# Side-chain swaps in a nanobody against a Streptomyces carrier domain-containing protein

Target, a carrier domain-containing protein from Streptomyces: MTPPQSLDDDAGDIMATQLAQAWHMTFGTPPDESSNFYEAGGQSIDAARMASAAAQSLPQVEDLDAHLMTSLLNEERWADVVRSGREFIAQSPRDPDLGTAG

Starting nanobody, numbered sequentially: QVQLVESGGGSVQAGGSLRLSCAASGNTFSVLLMGWFRQAPGKEREGVAALFPEVGFTYYADSVKGRFTVSLDNAKNTVYLQMNSLKPEDTALYYCAATTKDPGPLILPPEAYDYWGQGTQVTVSA

Computed backbone of the complex, before any changes:
Amino acid sequence: MTPPQSLDDDAGDIMATQLAQAWHMTFGTPPDESSNFYEAGGQSIDAARMASAAAQSLPQVEDLDAHLMTSLLNEERWADVVRSGREFIAQSPRDPDLGTAG
Amino acid sequence: QVQLVESGGGSVQAGGSLRLSCAASGNTFSVLLMGWFRQAPGKEREGVAALFPEVGFTYYADSVKGRFTVSLDNAKNTVYLQMNSLKPEDTALYYCAATTKDPGPLILPPEAYDYWGQGTQVTVSA
């Protein structure tokens, strides 16, 4: 049996799912682990749009949109973007009443 | 060509508030990014806040986060900077700036911006 997920794991899963959906909508294909934002044709406005869309699902995580935008623009691989976002969420202060996602 | 005109500067006591306006005209449809900058005497110009108007995404320098808010009135092509809890170190000439090009990975450096206003003075006394 796998151990139960923490609230941080749930928020990280939501972030990753929402960001992948935004990537798919922006570039027409889902990301894989090695996907690179610039090689996919991304510009800074695309990163801002994708980061905003993903962060809307986690309003309790302050500054998540700014973090995700920076990560999309600066990390070489999708896997690194996701890992960085999960680390950010894990280090962020949280209100447990606001942290539940469906 | 984009023209930018700032207004709303003035003098306030520490803890006070001011709202700056930046009216944009010309080829405003082409603007990708707008920013607010400030330059205190003897210092380099520094980015304070940025906005991607089409998306509504905003970004703030750490020194103003939680105190300053950028907003946009599309009908007036005007960007606002609401400055609350002002401190003497916020004293500076404030500039509005814009670019029609992809700014690259950093959006607070002044090198990312092609169009500039003439500035409006903000003075915060102790």
């Amino acid at each position: 049996m796998t151990p139960p997920q923490s609230l941080d794991d749930d928020a990280g899963d939501i972030m990753a799912t929402q960001l992948a959906q935004a990537w798919h909508m922006t570039f027409g294909t889902p990301p894989d682990e090695s996907s690179n934002f610039y090689e996919a044709g991304g510009q800074s406005i695309d990163a801002a749009r994708m980061a905003s869309a993903a962060a809307q699902s986690l309003p309790q995580v302050e500054d998540l949109d700014a973090h995700l935008m920076t990560s999309l623009l600066n990390e070489e691989r999708w896997a690194d973007v996701v890992r960085s976002g999960r680390e950010f969420i894990a280090q962020s202060p949280r209100d447990p009443d606001l942290g539940t996602a469906g | 060509q984009v023209q930018l005109v700032e207004s709303g500067g003035g003098s306030v006591q520490a803890g006070g508030s001011l709202r700056l306006s930046c009216a944009a005209s010309g080829n405003t449809f082409s603007v990708l990014l707008m920013g607010w900058f400030r330059q205190a005497p003897g210092k380099e110009r520094e980015g304070v806040a940025a906005l991607f108007p089409e998306v509504g995404f905003t970004y703030y320098a750490d020194s103003v986060k939680g105190r300053f808010t950028v907003s946009l009135d599309n009908a007036k092509n005007t960007v606002y900077l609401q400055m609350n809890s002002l401190k003497p170190e916020d004293t500076a000439l404030y500039y509005c700036a814009a670019t029609t090009k992809d700014p690259g990975p950093l959006i607070l450096p002044p090198e990312a911006y092609d169009y500039w206003g003439q500035g409006t003075q903000v003075t915060v006394s102790a």

All structures and effects on binding were computed rather than measured.

## CDR2 and its neighbours

The first variant changed binder phenylalanine 29 to serine, phenylalanine 52 to tyrosine and valine 55 to isoleucine. Phe29 had no stable contact, Phe52 lay against target Ser44, Ile45, Ala48 and Met69, and Val55 touched target Ile45 and Arg49. The combination was predicted to strengthen binding and became the current lead. Tyr52 added a hydrogen bond to target Ser44, binder Gly104 lost its own, and Ile55 met target Ala48 and Arg49. The larger isoleucine may have covered this helix better, but no swap was isolated.

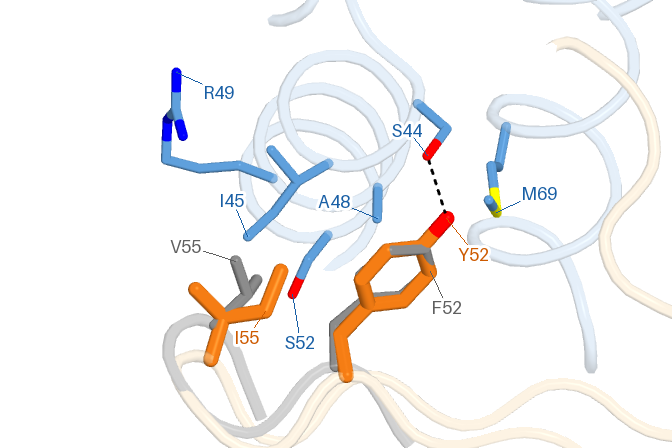
Phenylalanine 52 to tyrosine and valine 55 to isoleucine (old side chains gray, new orange), with target Ser44, Ala48 and Arg49 in blue. Dashes in these pictures mark polar contacts in a single prediction; the description keeps to bonds found in a majority of the models.

Next came tyrosine 52 to phenylalanine, phenylalanine 57 to leucine and tyrosine 59 to histidine. Tyr52 had bonded to target Ser44, Phe57 had covered target Ala48, Asp65 and Met69, and Tyr59 had touched target Ala66 and hydrogen-bonded to Thr70. Predicted binding weakened greatly. Leu57 kept the same partners while His59 only grazed its own, suggesting that smaller side chains filled this surface poorly.

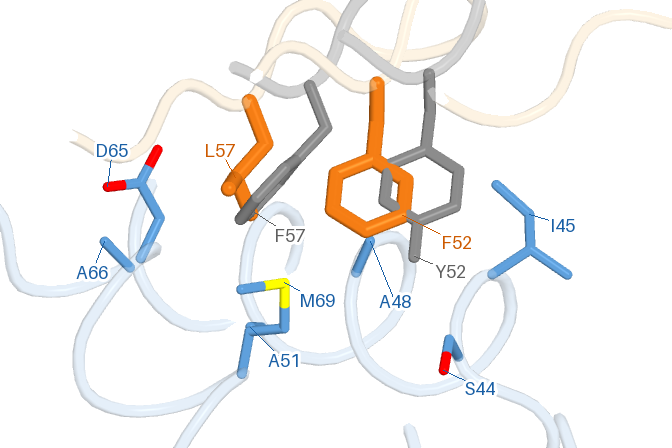
Phenylalanine 57 to leucine and tyrosine 52 to phenylalanine, near target Ala48, Asp65 and Met69.

Leucine 32 to valine, tyrosine 52 to phenylalanine and tyrosine 59 to glycine replaced residues touching target Ile45, Ser44 and Ala66, respectively. These swaps were expected to hurt badly. Phe52 stayed packed, but Val32 and Gly59 made no lasting contact, so lost side-chain reach was a plausible cause.

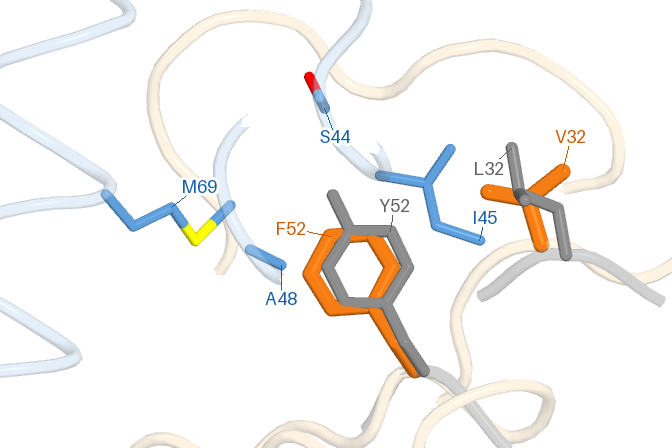
Tyrosine 52 to phenylalanine and leucine 32 to valine, near target Ser44 and Ile45.

Another variant combined tyrosine 52 to threonine, phenylalanine 57 to aspartate and isoleucine 107 to methionine, all at positions contacting target Met69. It was predicted to weaken binding sharply, and no reliable pose emerged. Removing two rings probably stripped the hydrophobic core, and Asp57 may have repelled target Asp65.

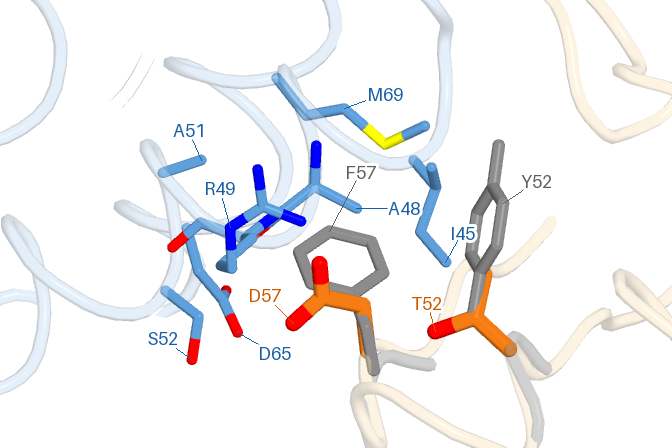
Phenylalanine 57 to aspartate and tyrosine 52 to threonine, overlaid on the lead's pose near target Asp65 and Met69.

Tyrosine 52 to phenylalanine and phenylalanine 57 to leucine, both over target Ala48 and Met69, were then joined by proline 103 to arginine, at a contact with target Ser44. Modelled binding was much weaker. Arg103 found no stable partner and binder Ile107 left target Met69. Losing the rigid proline or the ring at 57 could have been responsible.

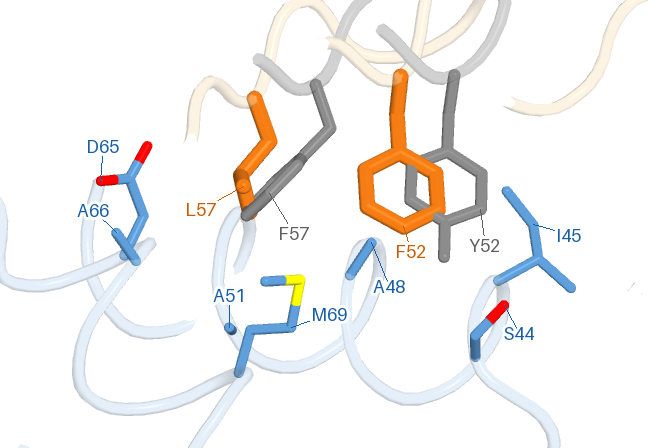
Phenylalanine 57 to leucine and tyrosine 52 to phenylalanine, beside target Ser44, Ala48 and Met69.

Tyrosine 52 to glycine, made alone, removed the side chain spanning target Ser44, Ile45, Ala48 and Met69. The swap was expected to hurt severely. The nanobody could not be placed with confidence, consistent with this ring anchoring the interface.

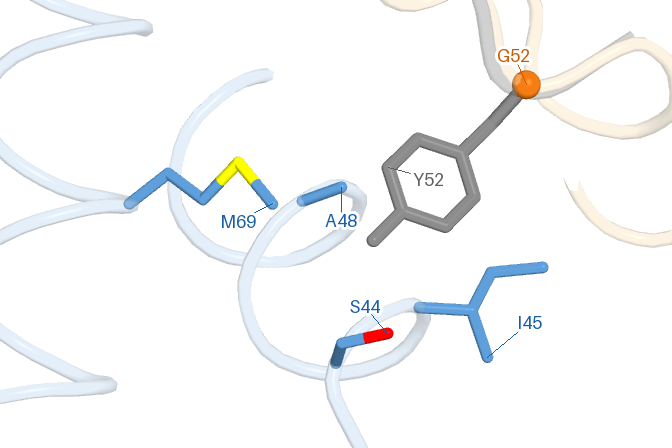
Tyrosine 52 to glycine, overlaid on the lead's pose near target Ser44, Ile45, Ala48 and Met69.

Tyrosine 52 to tryptophan came with proline 105 to phenylalanine and leucine 106 to alanine. Tyr52 had bridged target Ser44 and Met69, Pro105 had skimmed target Tyr38, Leu73 and Asn74, and Leu106 had no consistent partner. A large loss of binding was predicted. Trp52 kept the packing without the hydrogen bond, and Phe105 reached target Leu73, so the contacts did not readily explain the result.

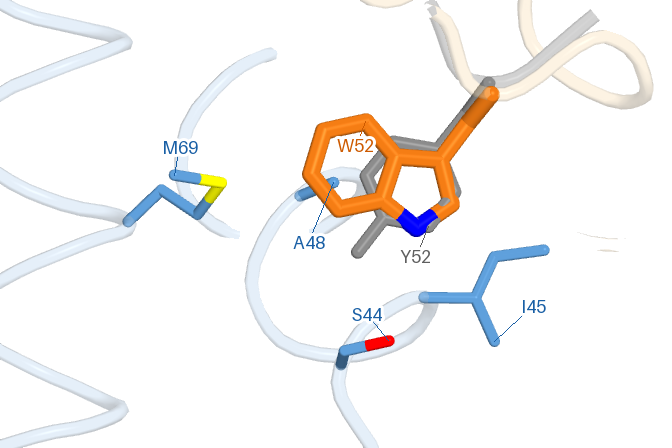
Tyrosine 52 to tryptophan, among target Ser44, Ile45, Ala48 and Met69.

Isoleucine 55 to lysine altered only the residue resting on target Ala48 and Arg49. It was predicted to weaken binding greatly and gave no dependable pose. Lysine probably traded hydrophobic packing for charge repulsion with target Arg49.

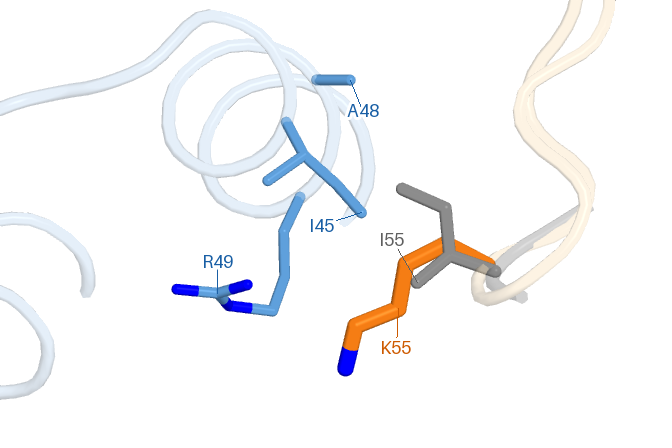
Isoleucine 55 to lysine, overlaid on the lead's pose near target Ala48 and Arg49.

## Around target Ser44 and Ile45

Leucine 32 to isoleucine, tyrosine 52 to phenylalanine and glutamate 54 to tyrosine changed three neighbours of target Ile45, which Glu54 had only brushed. The set was expected to hurt considerably. Neither Ile32 nor Tyr54 held a contact, while Phe52 stayed packed. Lost packing at 32 may have contributed.

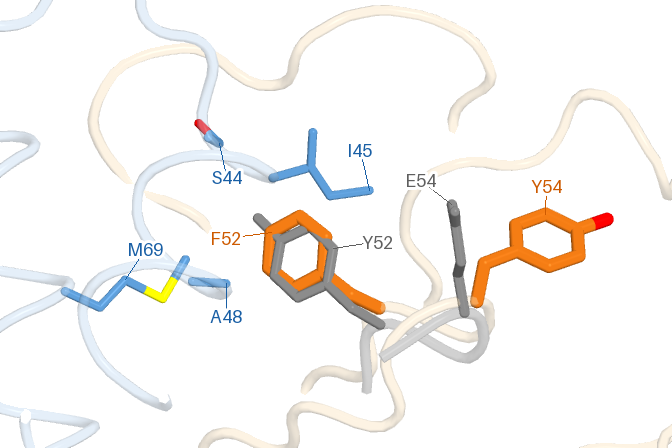
Tyrosine 52 to phenylalanine and glutamate 54 to tyrosine, near target Ser44 and Ile45.

The next variant carried leucine 32 to phenylalanine, isoleucine 55 to valine and glycine 104 to methionine. On the target, Leu32 had met Ile45, Ile55 had met Ala48 and Arg49, and Gly104 had grazed Tyr38, Ser44 and Leu73. Predicted binding fell steeply. Met104 packed against target Tyr38, Gln43, Ser44 and Leu73, but binder Pro103 left Ser44, and Val55 exchanged target Ala48 for Ile45. Bulk at 104 may have displaced CDR3, or valine may have fitted less well.

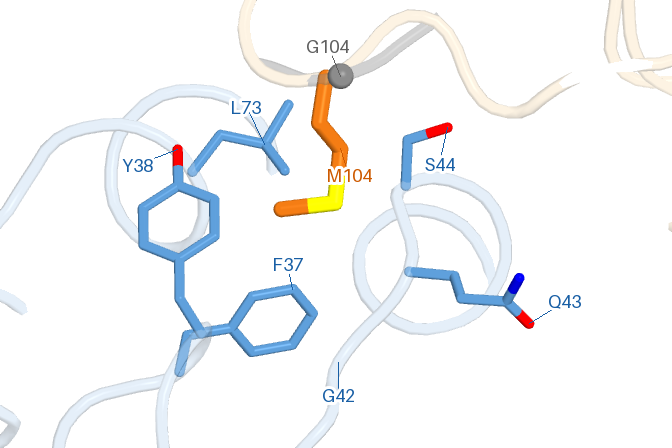
Glycine 104 to methionine, beside target Tyr38, Gln43, Ser44 and Leu73.

Leucine 32 to glycine, aspartate 102 to serine and leucine 106 to methionine followed. Leu32 had touched target Ile45, Leu106 had lacked a stable partner, and Asp102 had touched target Gln43 and hydrogen-bonded to the backbone and side chain of Ser44. The swaps were expected to hurt greatly, and the pose was unresolved. Serine, shorter and uncharged, probably could not reproduce the carboxylate's bonds, although the other swaps may also have mattered.

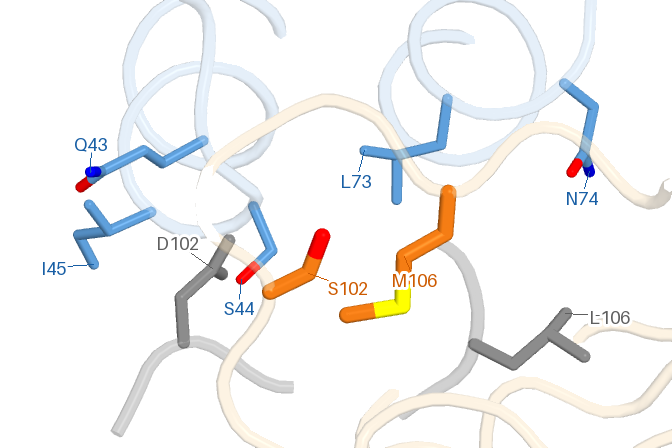
Aspartate 102 to serine and leucine 106 to methionine, near target Gln43, Ser44 and Leu73.

Tyrosine 52 to isoleucine, proline 103 to valine and proline 105 to isoleucine replaced two partners of target Ser44 and a light contact with target Leu73. Far weaker binding was predicted, with no trustworthy pose. Loss of the aromatic ring and a looser CDR3 were both possible causes.

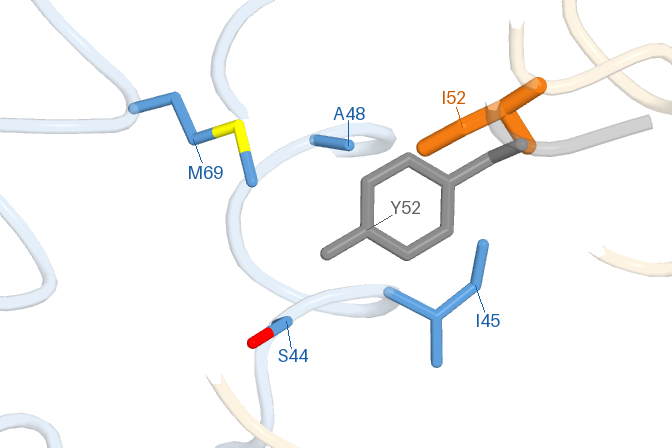
Tyrosine 52 to isoleucine, among target Ser44, Ile45, Ala48 and Met69.

Tyrosine 52 to phenylalanine was then made alone, removing the hydroxyl bonded to target Ser44. The swap was expected to help, and this variant became the current lead. Phe52 kept the ring's packing, Phe57 gained target Ser52, Tyr59 gained target Met69, and Ile107 moved from target Met69 to Leu73. The hydrogen bond perhaps did not repay the cost of burying a polar group. Earlier predicted losses in variants containing this swap therefore probably arose from its companions.

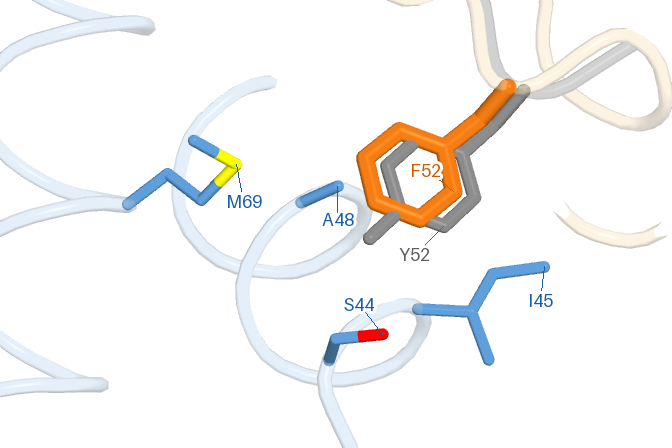
Tyrosine 52 to phenylalanine, among target Ser44, Ile45, Ala48 and Met69.

## The CDR2 and CDR3 flanks

This lead received serine 29 to phenylalanine, isoleucine 55 to valine and proline 105 to glycine. Ser29 had no lasting contact, Ile55 lay on target Ala48 and Arg49, and Pro105 skimmed target Tyr38, Leu73 and Asn74. The variant was predicted to weaken binding substantially. Val55 again exchanged target Ala48 for Ile45, Phe57 lost target Ser52, and Tyr59 lost target Met69 and Thr70. A shorter residue at 55 or a more flexible CDR3 may have shifted the nanobody.

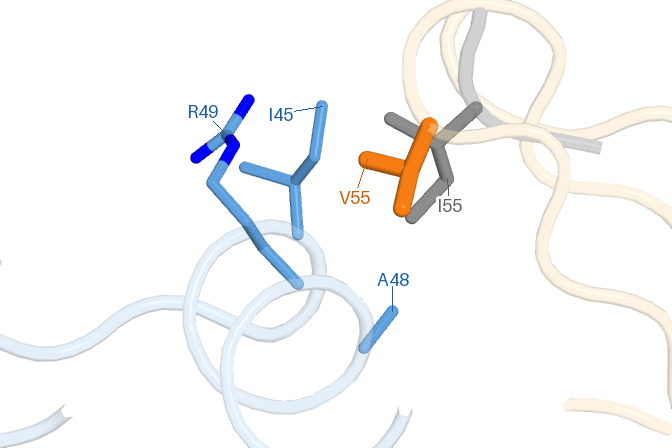
Isoleucine 55 to valine, beside target Ile45, Ala48 and Arg49.

Phenylalanine 57 to tyrosine added a hydroxyl to the ring covering target Ala48, Ser52, Asp65 and Met69. It was expected to hurt. Tyr57 retained those partners and hydrogen-bonded to target Asp65, a gain that may not have offset stripping water from both polar groups.

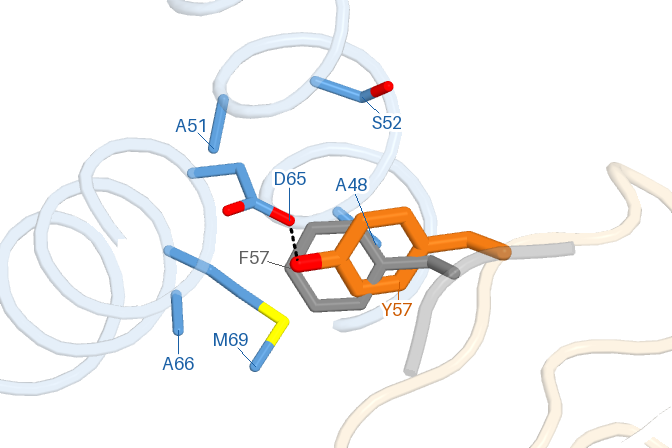
Phenylalanine 57 to tyrosine, among target Ala48, Ser52, Asp65 and Met69.

Phenylalanine 57 to tyrosine, on that same patch, was also combined with proline 103 to leucine and glycine 104 to serine. Pro103 had rested on target Ser44, which Gly104 had brushed. Predicted binding dropped sharply, and no convincing pose was found. The loss exceeded that for Tyr57 alone, suggesting that the proline–glycine pair shaped CDR3.

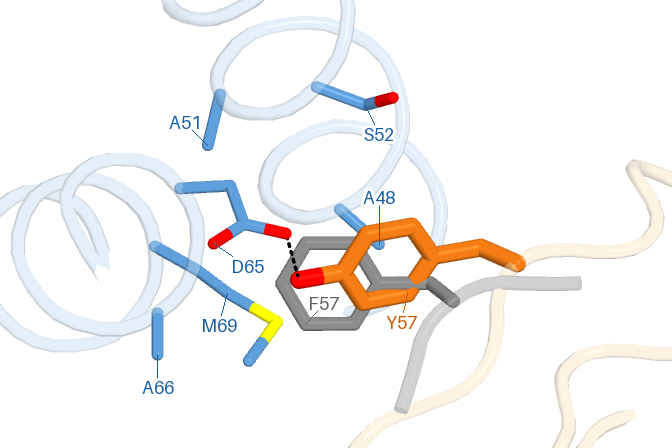
Phenylalanine 57 to tyrosine, near target Ala48, Asp65, Ala66 and Met69.

Proline 103 to isoleucine changed just one residue packed against target Ser44. It was predicted to weaken binding greatly. Ile103 scarcely reached that serine, and binder Ile107 shifted from target Leu73 to Met69. Proline's constrained backbone probably held the loop against the target.

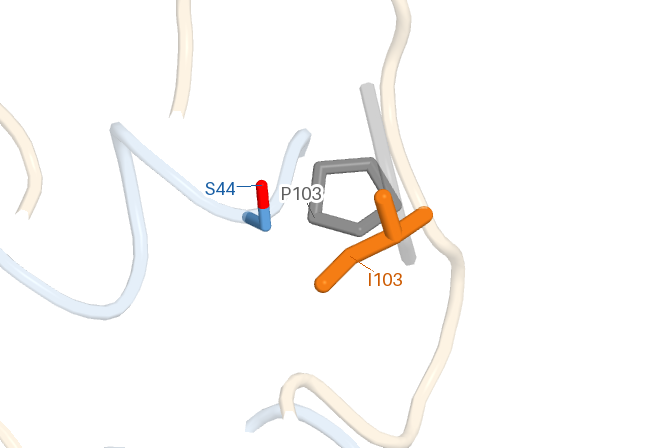
Proline 103 to isoleucine, beside target Ser44.

## The whole interface

The best design overall came from the lone swap of tyrosine 52 to phenylalanine: QVQLVESGGGSVQAGGSLRLSCAASGNTSSVLLMGWFRQAPGKEREGVAALFPEIGFTYYADSVKGRFTVSLDNAKNTVYLQMNSLKPEDTALYYCAATTKDPGPLILPPEAYDYWGQGTQVTVSA

It differed from the start only by phenylalanine 29 to serine and valine 55 to isoleucine, yet was predicted to bind far more strongly, with a confidently modelled interface. Of these two residues only Ile55 contacted the target, but their effects were never separated.

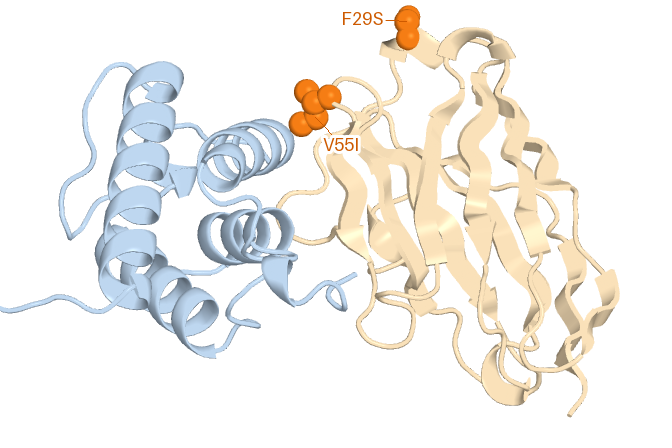
The final complex, with the target pale blue, the binder pale orange, and binder Ser29 and Ile55 as orange spheres.

The predictions favored a hydrophobic CDR2 face over target Ile45, Ala48 and Met69, with phenylalanine rather than tyrosine at binder positions 52 and 57, and isoleucine at 55. At its edges, the best design kept Tyr59 bonded to target Thr70 and Glu54 in a salt bridge with target Arg49. In CDR3 they favored proline at 103, alongside Asp102 bonded to target Ser44, glycine at 104 and Ile107 on target Leu73. Only positions 52, 55, 57 and 103 were tested singly, so the other preferences were less certain. The predictions argued against shrinking the aromatic residues, placing positive charge beside target Arg49, replacing the proline–glycine pair, or adding hydroxyls to the core rings merely to gain hydrogen bonds.